# A Nanobody Against a Clostridial Asp23/Gls24 Protein: Worked Problems

How does a nanobody hold a surface that is greasy in one spot, charged in the next, and edged by a strand whose backbone also needs partners? That is the problem posed by this target, an Asp23/Gls24 family envelope stress response protein from Clostridia. A good side chain here must suit its immediate neighbors, not just the surface as a whole. Every structure and outcome below is computed; no experiment has checked any of them.

Target sequence: MTEIKGSHFIADEVIAAIAINAAQEIDNITIVTGIAEGFVEKFGRKQTRGIRVEQDEEGLKLEMKIIVYYGINIPEICGKVQDIIIKQVENLTGLKVISIDINVSGINTQSAALDTES
Starting nanobody, the first template: QVQLVESGGGSVQAGGSLRLSCAASGTTLSTYTVGWFRQAPGKEREGVAALNAAYGITYYADSVKGRFTVSLDNAKNTVYLQMNSLKPEDTALYYCAAILSKNLISLYPGDYDYWGQGTQVTVSA

The predicted pose of the binder on its target:
């Protein structure tokens, strides 16, 4: 007997929120979100934007930006980010993650610009 | 209860400078991400600059890179926005906003929980 249940649709915004929440568990990175585009809430909830999500019949393709702390092993930290996102997204949604492209868009080589006015 | 109060707005000629302040009460900003936003009449609120205080990371909108600098004075619990080389297009009501997050930096207004009332910046040609 084949399964008679319907299908599930998971909005791109929900997938992005899961990915961002998963990646926030990793120290020594900062996730970059936010674009000054029009705001659309499908379900009346706040959602974080700036992660690209592509869903097709093969699965999910994700793209995100991070800033890393100077001195860390960049390939290693990117691998950790990918692993935690894959695990949480697949566990919570049942969708297969095909790829996660991580753009390391900055490196923190300086303290915050804490210039005290003299 | 977290409160944010902006100050330092005013009128200035193009090419001039202003420094905005965002003083916080009810918490310390050292574990917050603080963002500066602006809204010109008839336009949507847009992100200008953000500071992740925990990691000391800054992020800027392309339109202000190289001209604006965000910083934090922990002793005064105050975030500053130094605005140099001001243009008439920078004319807007400027807001500071904050969210408790140690590893997120954002220019998206919807990410932020606490907001100030805003301070007006007017740049004349």
């Amino acid at each position: 007997m084949t399964e008679i249940k319907g299908s599930h649709f998971i909005a791109d915004e929900v997938i992005a929120a899961i990915a961002i929440n998963a990646a926030q568990e990793i120290d020594n990175i900062t996730i970059v979100t936010g674009i000054a585009e029009g705001f659309v809430e499908k379900f009346g909830r706040k959602q974080t934007r700036g992660i690209r999500v592509e869903q097709d019949e093969e699965g999910l393709k994700l793209e995100m930006k991070i800033i890393v702390y100077y001195g860390i092993n960049i390939p290693e930290i990117c691998g950790k980010v990918q692993d935690i996102i894959i695990k949480q997204v697949e566990n919570l949604t049942g969708l297969k993650v095909i790829s996660i492209d991580i753009n390391v868009s900055g490196i923190n080589t300086q303290s915050a610009a804490l210039d005290t006015e003299s | 209860q977290v409160q944010l109060v902006e100050s330092g707005g005013g009128s200035v000629q193009a090419g001039g400078s202003l420094r905005l302040s965002c003083a916080a009460s009810g918490t310390t900003l050292s574990t917050y991400t603080v963002g500066w936003f602006r809204q010109a009449p008839g336009k949507e609120r847009e992100g200008v600059a953000a500071l992740n205080a925990a990691y000391g990371i800054t992020y800027y909108a392309d339109s202000v890179k190289g001209r604006f600098t965000v910083s934090l004075d922990n002793a005064k619990n105050t975030v500053y926005l130094q605005m140099n080389s001001l243009k008439p297009e920078d004319t807007a009501l400027y807001y500071c906003a904050a969210i408790l997050s140690k590893n997120l930096i954002s220019l998206y207004p919807g990410d932020y929980d606490y907001w100030g009332q805003g301070t007006q910046v007017t740049v004349s040609a």

Residues are numbered sequentially along each chain. In the starting model, the binder's CDR3 runs beside target residues Ile31 to Thr33, pairing backbone to backbone, while its CDR2 lies near Thr30, Ile67 and Asn108. Each mutant below is compared with the current template.

1. Is glycine in place of Ala54 an upgrade? No, the prediction is more of a sidegrade, and the template stays. Ala54 sits in CDR2 without a steady target contact, and Gly54 only grazes the target's Tyr69. Nearby, the binder's Tyr55 gains a hydrogen bond to the backbone of Asn28, while Leu104 loses its packing on Thr33. Removing one methyl group from a spot that holds nothing probably matters little.

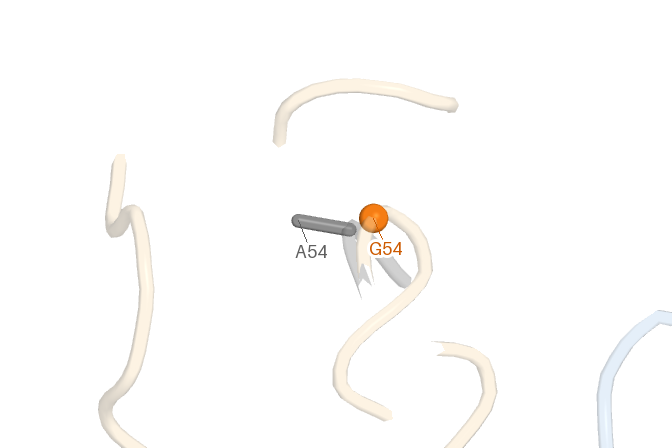
Close-up of glycine in place of Ala54, old side chain gray and new one orange; no target residue, which would be blue, is close enough to be drawn. Dashes in these pictures mark polar contacts in a single prediction; some don't hold up in repeat predictions, and the text doesn't count them.

2. I would appreciate it if you could let me know whether aspartate in place of Tyr112 tends to improve or spoil binding to the target. It tends to spoil it, by a plain margin in the prediction, so the template stays. Tyr112 lies in CDR3 and has no steady target contact, and the mutant has no dependable modelled pose. The contacts therefore don't explain the loss. Trading a large aromatic side chain for a small charged one may unsettle the loop itself.

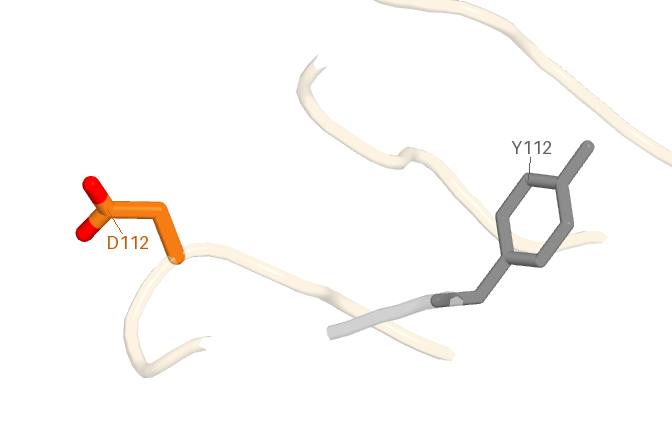
Close-up of aspartate in place of Tyr112, laid onto the earlier design's pose, with no target residue close enough to be drawn.

3. Could alanine in place of Gly56, together with arginine in place of Gly110, cost the binder some of its grip on the target? No, the grip is predicted to stay about as before, and the template is kept. In CDR2, Gly56 brushes Asn108, Gln110, Ser111 and Ala112 of the target; Ala56 packs on Leu114 instead. In CDR3, position 110 has no steady contact before or after. Tyr55 also gains packing on Tyr69 and a hydrogen bond to the backbone of Asn28. The added methyl is small, so its new contact is probably modest.

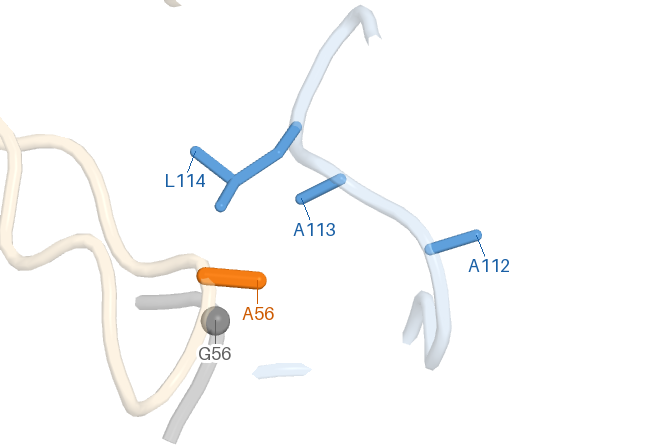
Close-up of alanine in place of Gly56, with target residues Ala112, Ala113 and Leu114.

4. Is lysine in place of Asn103 likely to make the binder stickier toward the target? No, stickiness is likely about unchanged, and the template stays. Asn103, in CDR3, packs on Gln24, hydrogen-bonds to the backbone of Gln24 and Ile26, and pairs backbone to backbone with Ile31. Lys103 keeps the packing, the pairing and the bond to Ile26, but gives up the one to Gln24's backbone. Its positive charge gains a salt bridge with Asp27. The pose shifts, and Leu104 loses Thr33. Gains and losses probably offset each other.

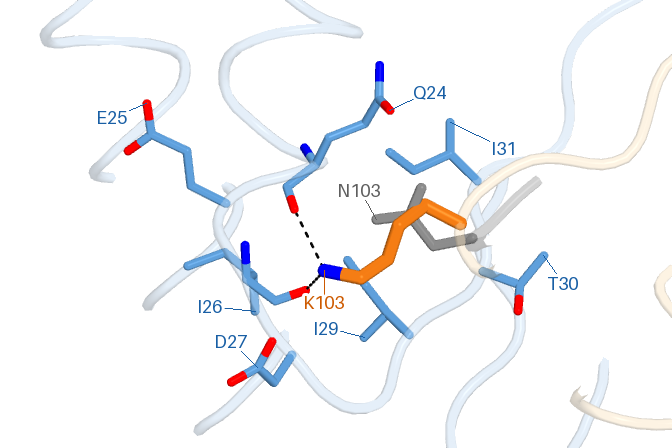
Close-up of lysine in place of Asn103, with target residues including Gln24, Ile26, Asp27 and Ile31.

5. What happens to binding in the mutant with isoleucine in place of Gly56 and asparagine in place of Gly110? It likely stays put, and so does the template. Gly56's light touches on the target give way to no steady contact at all for Ile56, and Asn110 is as idle as Gly110. The binder's Tyr59 does pick up packing on Ile35. A greasy side chain probably adds little where it finds no lasting partner.

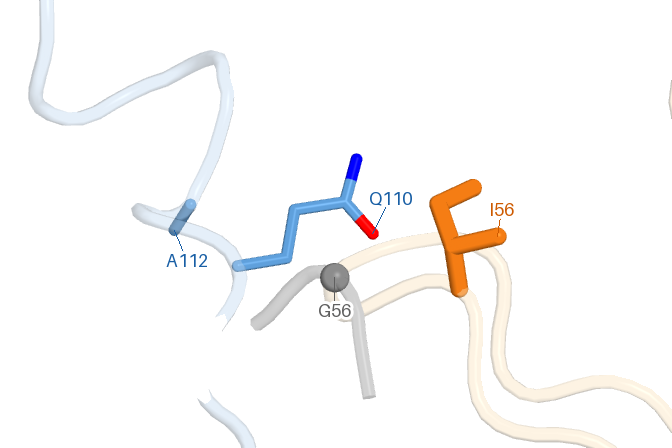
Close-up of isoleucine in place of Gly56, with target residues Gln110 and Ala112.

6. Is the combination of leucine in place of Asn52, glycine in place of Ala54 and arginine in place of Thr58 an upgrade? Yes, a predicted upgrade of plain size, and this mutant becomes the template. All three changes are in CDR2. Asn52 only grazes Thr30, whereas Leu52 packs on it; Gly54 has no steady contact, and Arg58 lightly touches Leu114. The pose shifts, and Tyr55 loses its backbone hydrogen bond to Asn108. Leucine's greasier side chain may help, but the three changes arrive together and none can claim the gain.

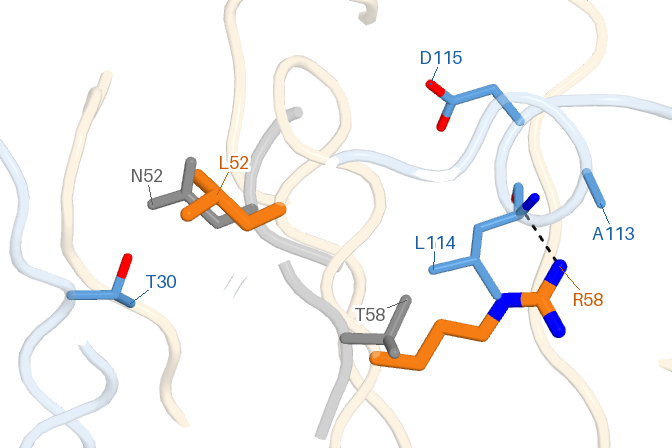
Close-up of leucine in place of Asn52 and arginine in place of Thr58, with target residues Thr30, Ala113, Leu114 and Asp115.

7. I would appreciate it if you could let me know whether arginine in place of Tyr55 tends to improve or spoil binding to the target. It tends to improve it, and the predicted gain is large; this mutant becomes the template. Tyr55, in CDR2, only skims Tyr69, Asn108 and Gln110. Arg55 forms a salt bridge with Asp27 and hydrogen bonds to Thr30, Tyr69 and the backbone of Asp27 and Ile29, while its own backbone bonds to Asn108. A positive side chain beside an acidic residue is the likely reason, and here the change stands alone.

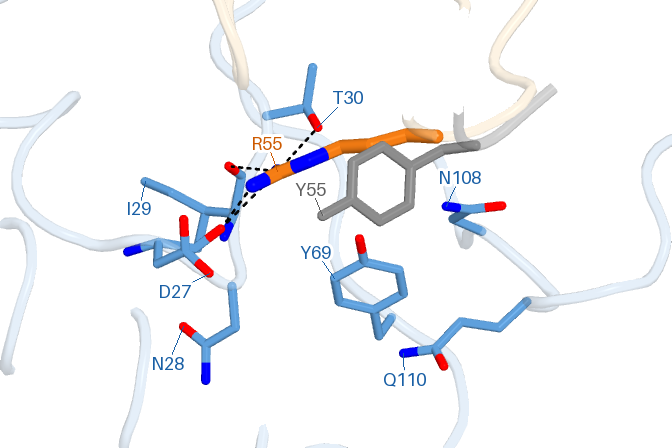
Close-up of arginine in place of Tyr55, with target residues including Asp27, Ile29, Thr30, Tyr69 and Asn108.

8. Could proline in place of Leu104, phenylalanine in place of Tyr108 and glutamate in place of Asp111 cost the binder some of its grip on the target? Yes, the grip is predicted to loosen badly, so the template stays. In this stretch of CDR3, Leu104 packs on Ile31 and Thr33, Tyr108 packs on Arg49, and Asp111 hydrogen-bonds to Thr33 and forms a salt bridge with Arg49. The mutant has no trustworthy pose, so its new contacts can't be read. Proline's rigidity may disturb the loop, but the three effects can't be separated.

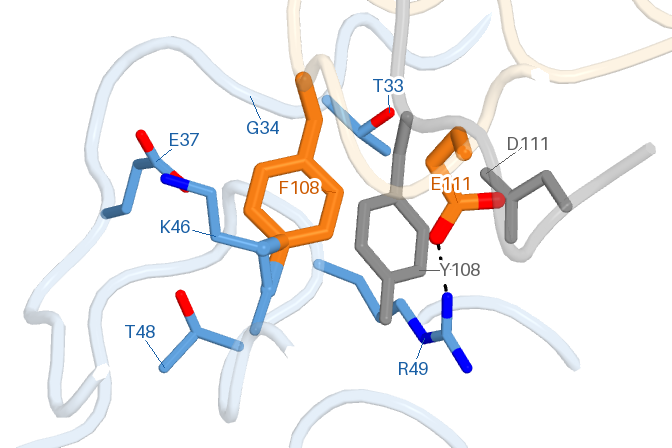
Close-up of phenylalanine in place of Tyr108 and glutamate in place of Asp111, with target residues including Thr33, Glu37 and Arg49.

9. Is tyrosine in place of Asn103 likely to make the binder stickier toward the target? No, likely far less sticky, and the template stays. Tyr103 still packs on Gln24, hydrogen-bonds to it and pairs with Ile31's backbone. It loses Asn103's hydrogen bonds to the backbone of Gln24 and Ile26, and Arg55 loses its salt bridge with Asp27. The bulkier aromatic side chain probably fits poorly in this polar corner.

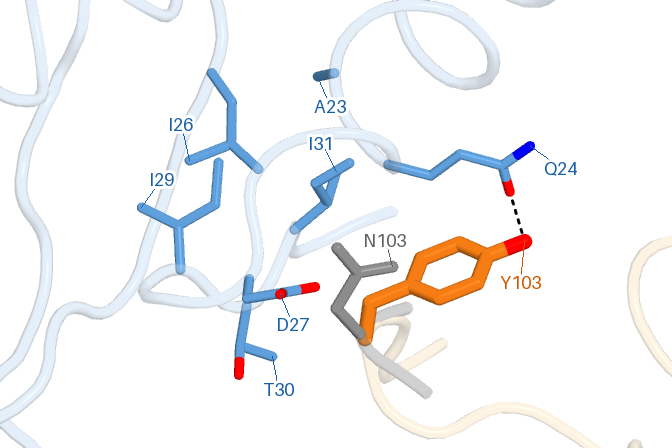
Close-up of tyrosine in place of Asn103, with target residues including Gln24, Ile26, Asp27 and Ile31.

10. What happens to binding in the mutant with tryptophan in place of Arg55, glycine in place of Arg58 and methionine in place of Leu104? It likely goes down, and steeply; the template stays. Trp55 packs on Tyr69 but has none of Arg55's hydrogen bonds or its salt bridge with Asp27. Gly58 drops Arg58's hydrogen bond to the backbone of Leu114, and Met104 keeps Thr33 but not Ile31. Ile105 gains a backbone hydrogen bond to Thr33 as the pose shifts. Tryptophan's lack of charge is a likely part of the loss, though the other changes may share in it.

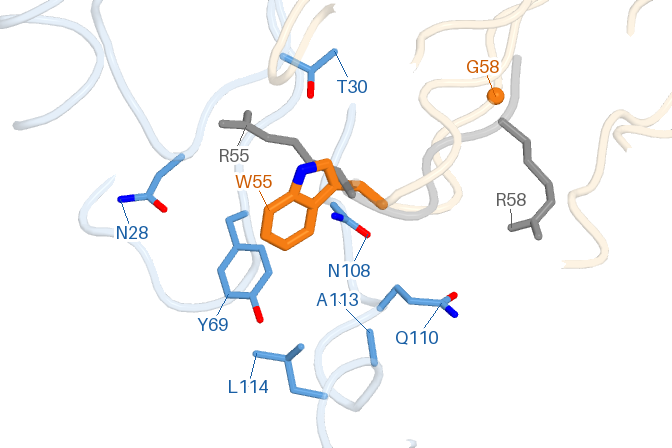
Close-up of tryptophan in place of Arg55 and glycine in place of Arg58, with target residues including Thr30, Tyr69, Asn108 and Leu114.

11. Is aspartate in place of Tyr59, paired with histidine in place of Ile105, an upgrade? Yes, a predicted upgrade of plain size, and this mutant becomes the template. In CDR2, Asp59 still packs on Ile35, as Tyr59 does. In CDR3, His105 keeps the backbone pairing with Ile31 and Thr33 but gives up Ile105's packing on Thr30 and Val32. Elsewhere, Asn103 gains a hydrogen bond to Ile29's backbone, and Leu104 trades Thr33 for Ile20 and Gln24, while Ile57 loses Asn108. The neighbors' gains may outweigh the losses, but the contacts don't show which change brings them.

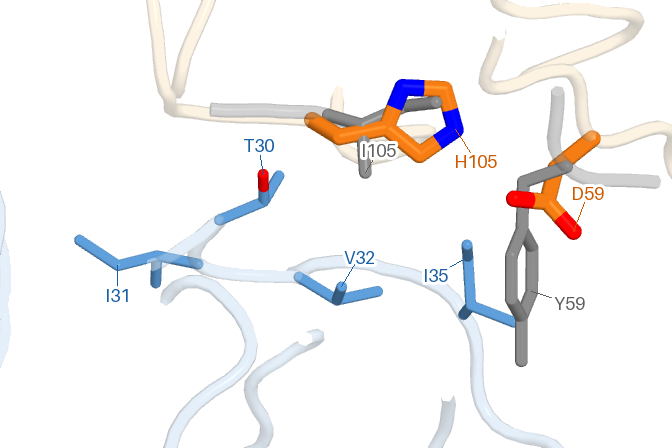
Close-up of histidine in place of Ile105 and aspartate in place of Tyr59, with target residues Thr30, Ile31, Val32 and Ile35.

12. I would appreciate it if you could let me know whether tyrosine in place of Arg55, threonine in place of Arg58 and isoleucine in place of His105 tend to improve or spoil binding to the target. Together they tend to spoil it, with a large predicted loss, and the template stays. Tyr55 packs on Tyr69 and Ala112 but lacks Arg55's salt bridge and hydrogen bonds. Position 58 has no steady contact either way. Ile105 regains packing on Thr30 and Val32, yet Asp59 loses Ile35 and Ser101 loses its hydrogen bond to Gln24. Losing the charge opposite Asp27 probably contributes, in keeping with mutant 7.

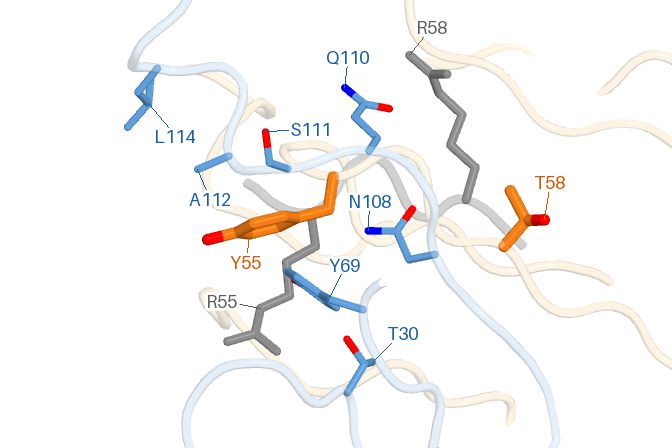
Close-up of tyrosine in place of Arg55 and threonine in place of Arg58, with target residues including Thr30, Tyr69, Asn108 and Ala112.

13. Could histidine in place of Gly56 and alanine in place of Ser106 cost the binder some of its grip on the target? Yes, the grip is predicted to loosen greatly, and the template stays. Gly56 merely grazes Asp115, while Ser106, in CDR3, packs on Thr33 and hydrogen-bonds to it. No reliable pose emerges for the mutant. Alanine can't replace serine's hydroxyl, which may matter, but histidine's added bulk is an equally open suspect.

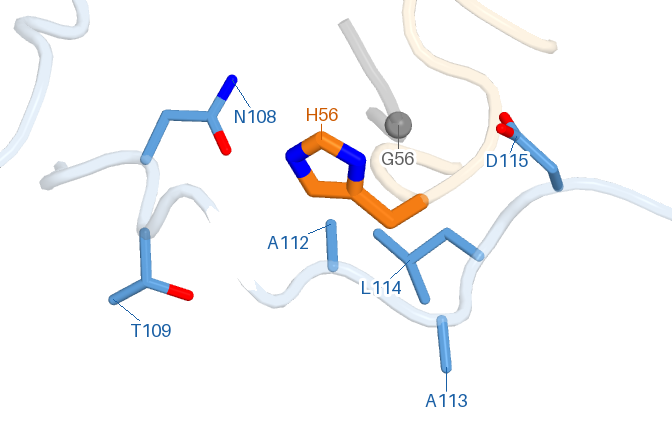
Close-up of histidine in place of Gly56, laid onto the earlier design's pose, with target residues including Asn108, Ala112, Leu114 and Asp115.

14. Is tyrosine in place of Asp59, along with lysine in place of Asn103, likely to make the binder stickier toward the target? No, likely far less sticky, and the template stays. Asp59 packs on Ile35; Asn103 packs on Gln24, pairs with Ile31 and hydrogen-bonds to the backbone of Gln24, Ile26 and Ile29. The mutant's pose is too uncertain to show what replaces these. Lys103 alone is predicted neutral in mutant 4, before Arg55 is present; a second positive charge near Asp27 may now be unwelcome, but Tyr59 could equally be at fault.

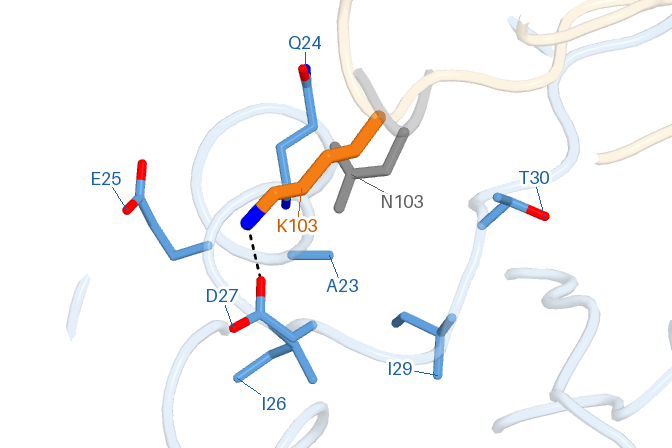
Close-up of lysine in place of Asn103, with target residues including Gln24, Ile26, Asp27 and Ile29.

15. What happens to binding in the mutant with serine in place of His105, isoleucine in place of Ser106 and threonine in place of Leu107? It likely goes down, by a wide margin, and the template stays. Ser105 keeps the backbone pairing with Ile31 and Thr33. Ile106 loses the hydrogen bond to Thr33, and Thr107 loses both its backbone pairing there and Leu107's packing on Ile35. The pose shifts, and Arg55's salt bridge with Asp27 goes too. Swapping polar for greasy at 106 and greasy for polar at 107 probably mismatches both spots, though the shares can't be divided.

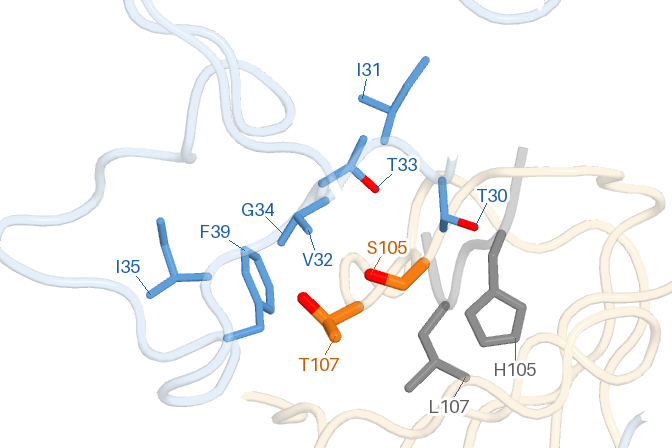
Close-up of serine in place of His105 and threonine in place of Leu107, with target residues including Ile31, Thr33, Gly34 and Ile35.

The overall best is mutant 11, predicted to be far better than the start. It carries Leu52, Gly54, Arg55, Arg58, Asp59 and His105.

Final sequence: QVQLVESGGGSVQAGGSLRLSCAASGTTLSTYTVGWFRQAPGKEREGVAALLAGRGIRDYADSVKGRFTVSLDNAKNTVYLQMNSLKPEDTALYYCAAILSKNLHSLYPGDYDYWGQGTQVTVSA

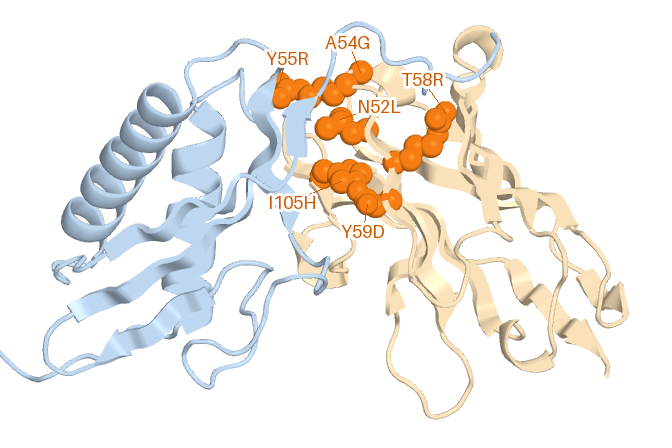
The whole final complex, target pale blue and binder pale orange, with the side chains that differ from the start as orange spheres.

What does this target want from a binder? The predictions favor a positive, hydrogen-bonding side chain at position 55, facing Asp27; arginine there has the clearest support, and aromatic replacements come with large losses. At 103 they favor compact, polar asparagine near Gln24 and Ile26. Tyrosine fares badly there, and lysine is neutral only in the starting context.

Along CDR3, the favored pattern is greasy Leu104 and Leu107 against the isoleucines, Ser106 at Thr33, and Tyr108 and Asp111 at Arg49. These positions are tested only in groups, so their individual weights stay uncertain. At 105, the backbone pairing persists with isoleucine, histidine or serine, so the best side chain is unsettled. The same doubt covers Asp59, and also Leu52 and Arg58; glycine at 54 is neutral alone.

What should be avoided? The predictions warn against giving up the charge at 55, crowding 103 with an aromatic ring, and putting aspartate at 112, even though Tyr112 holds no steady target contact. Small or greasy changes at 56 look harmless but unhelpful.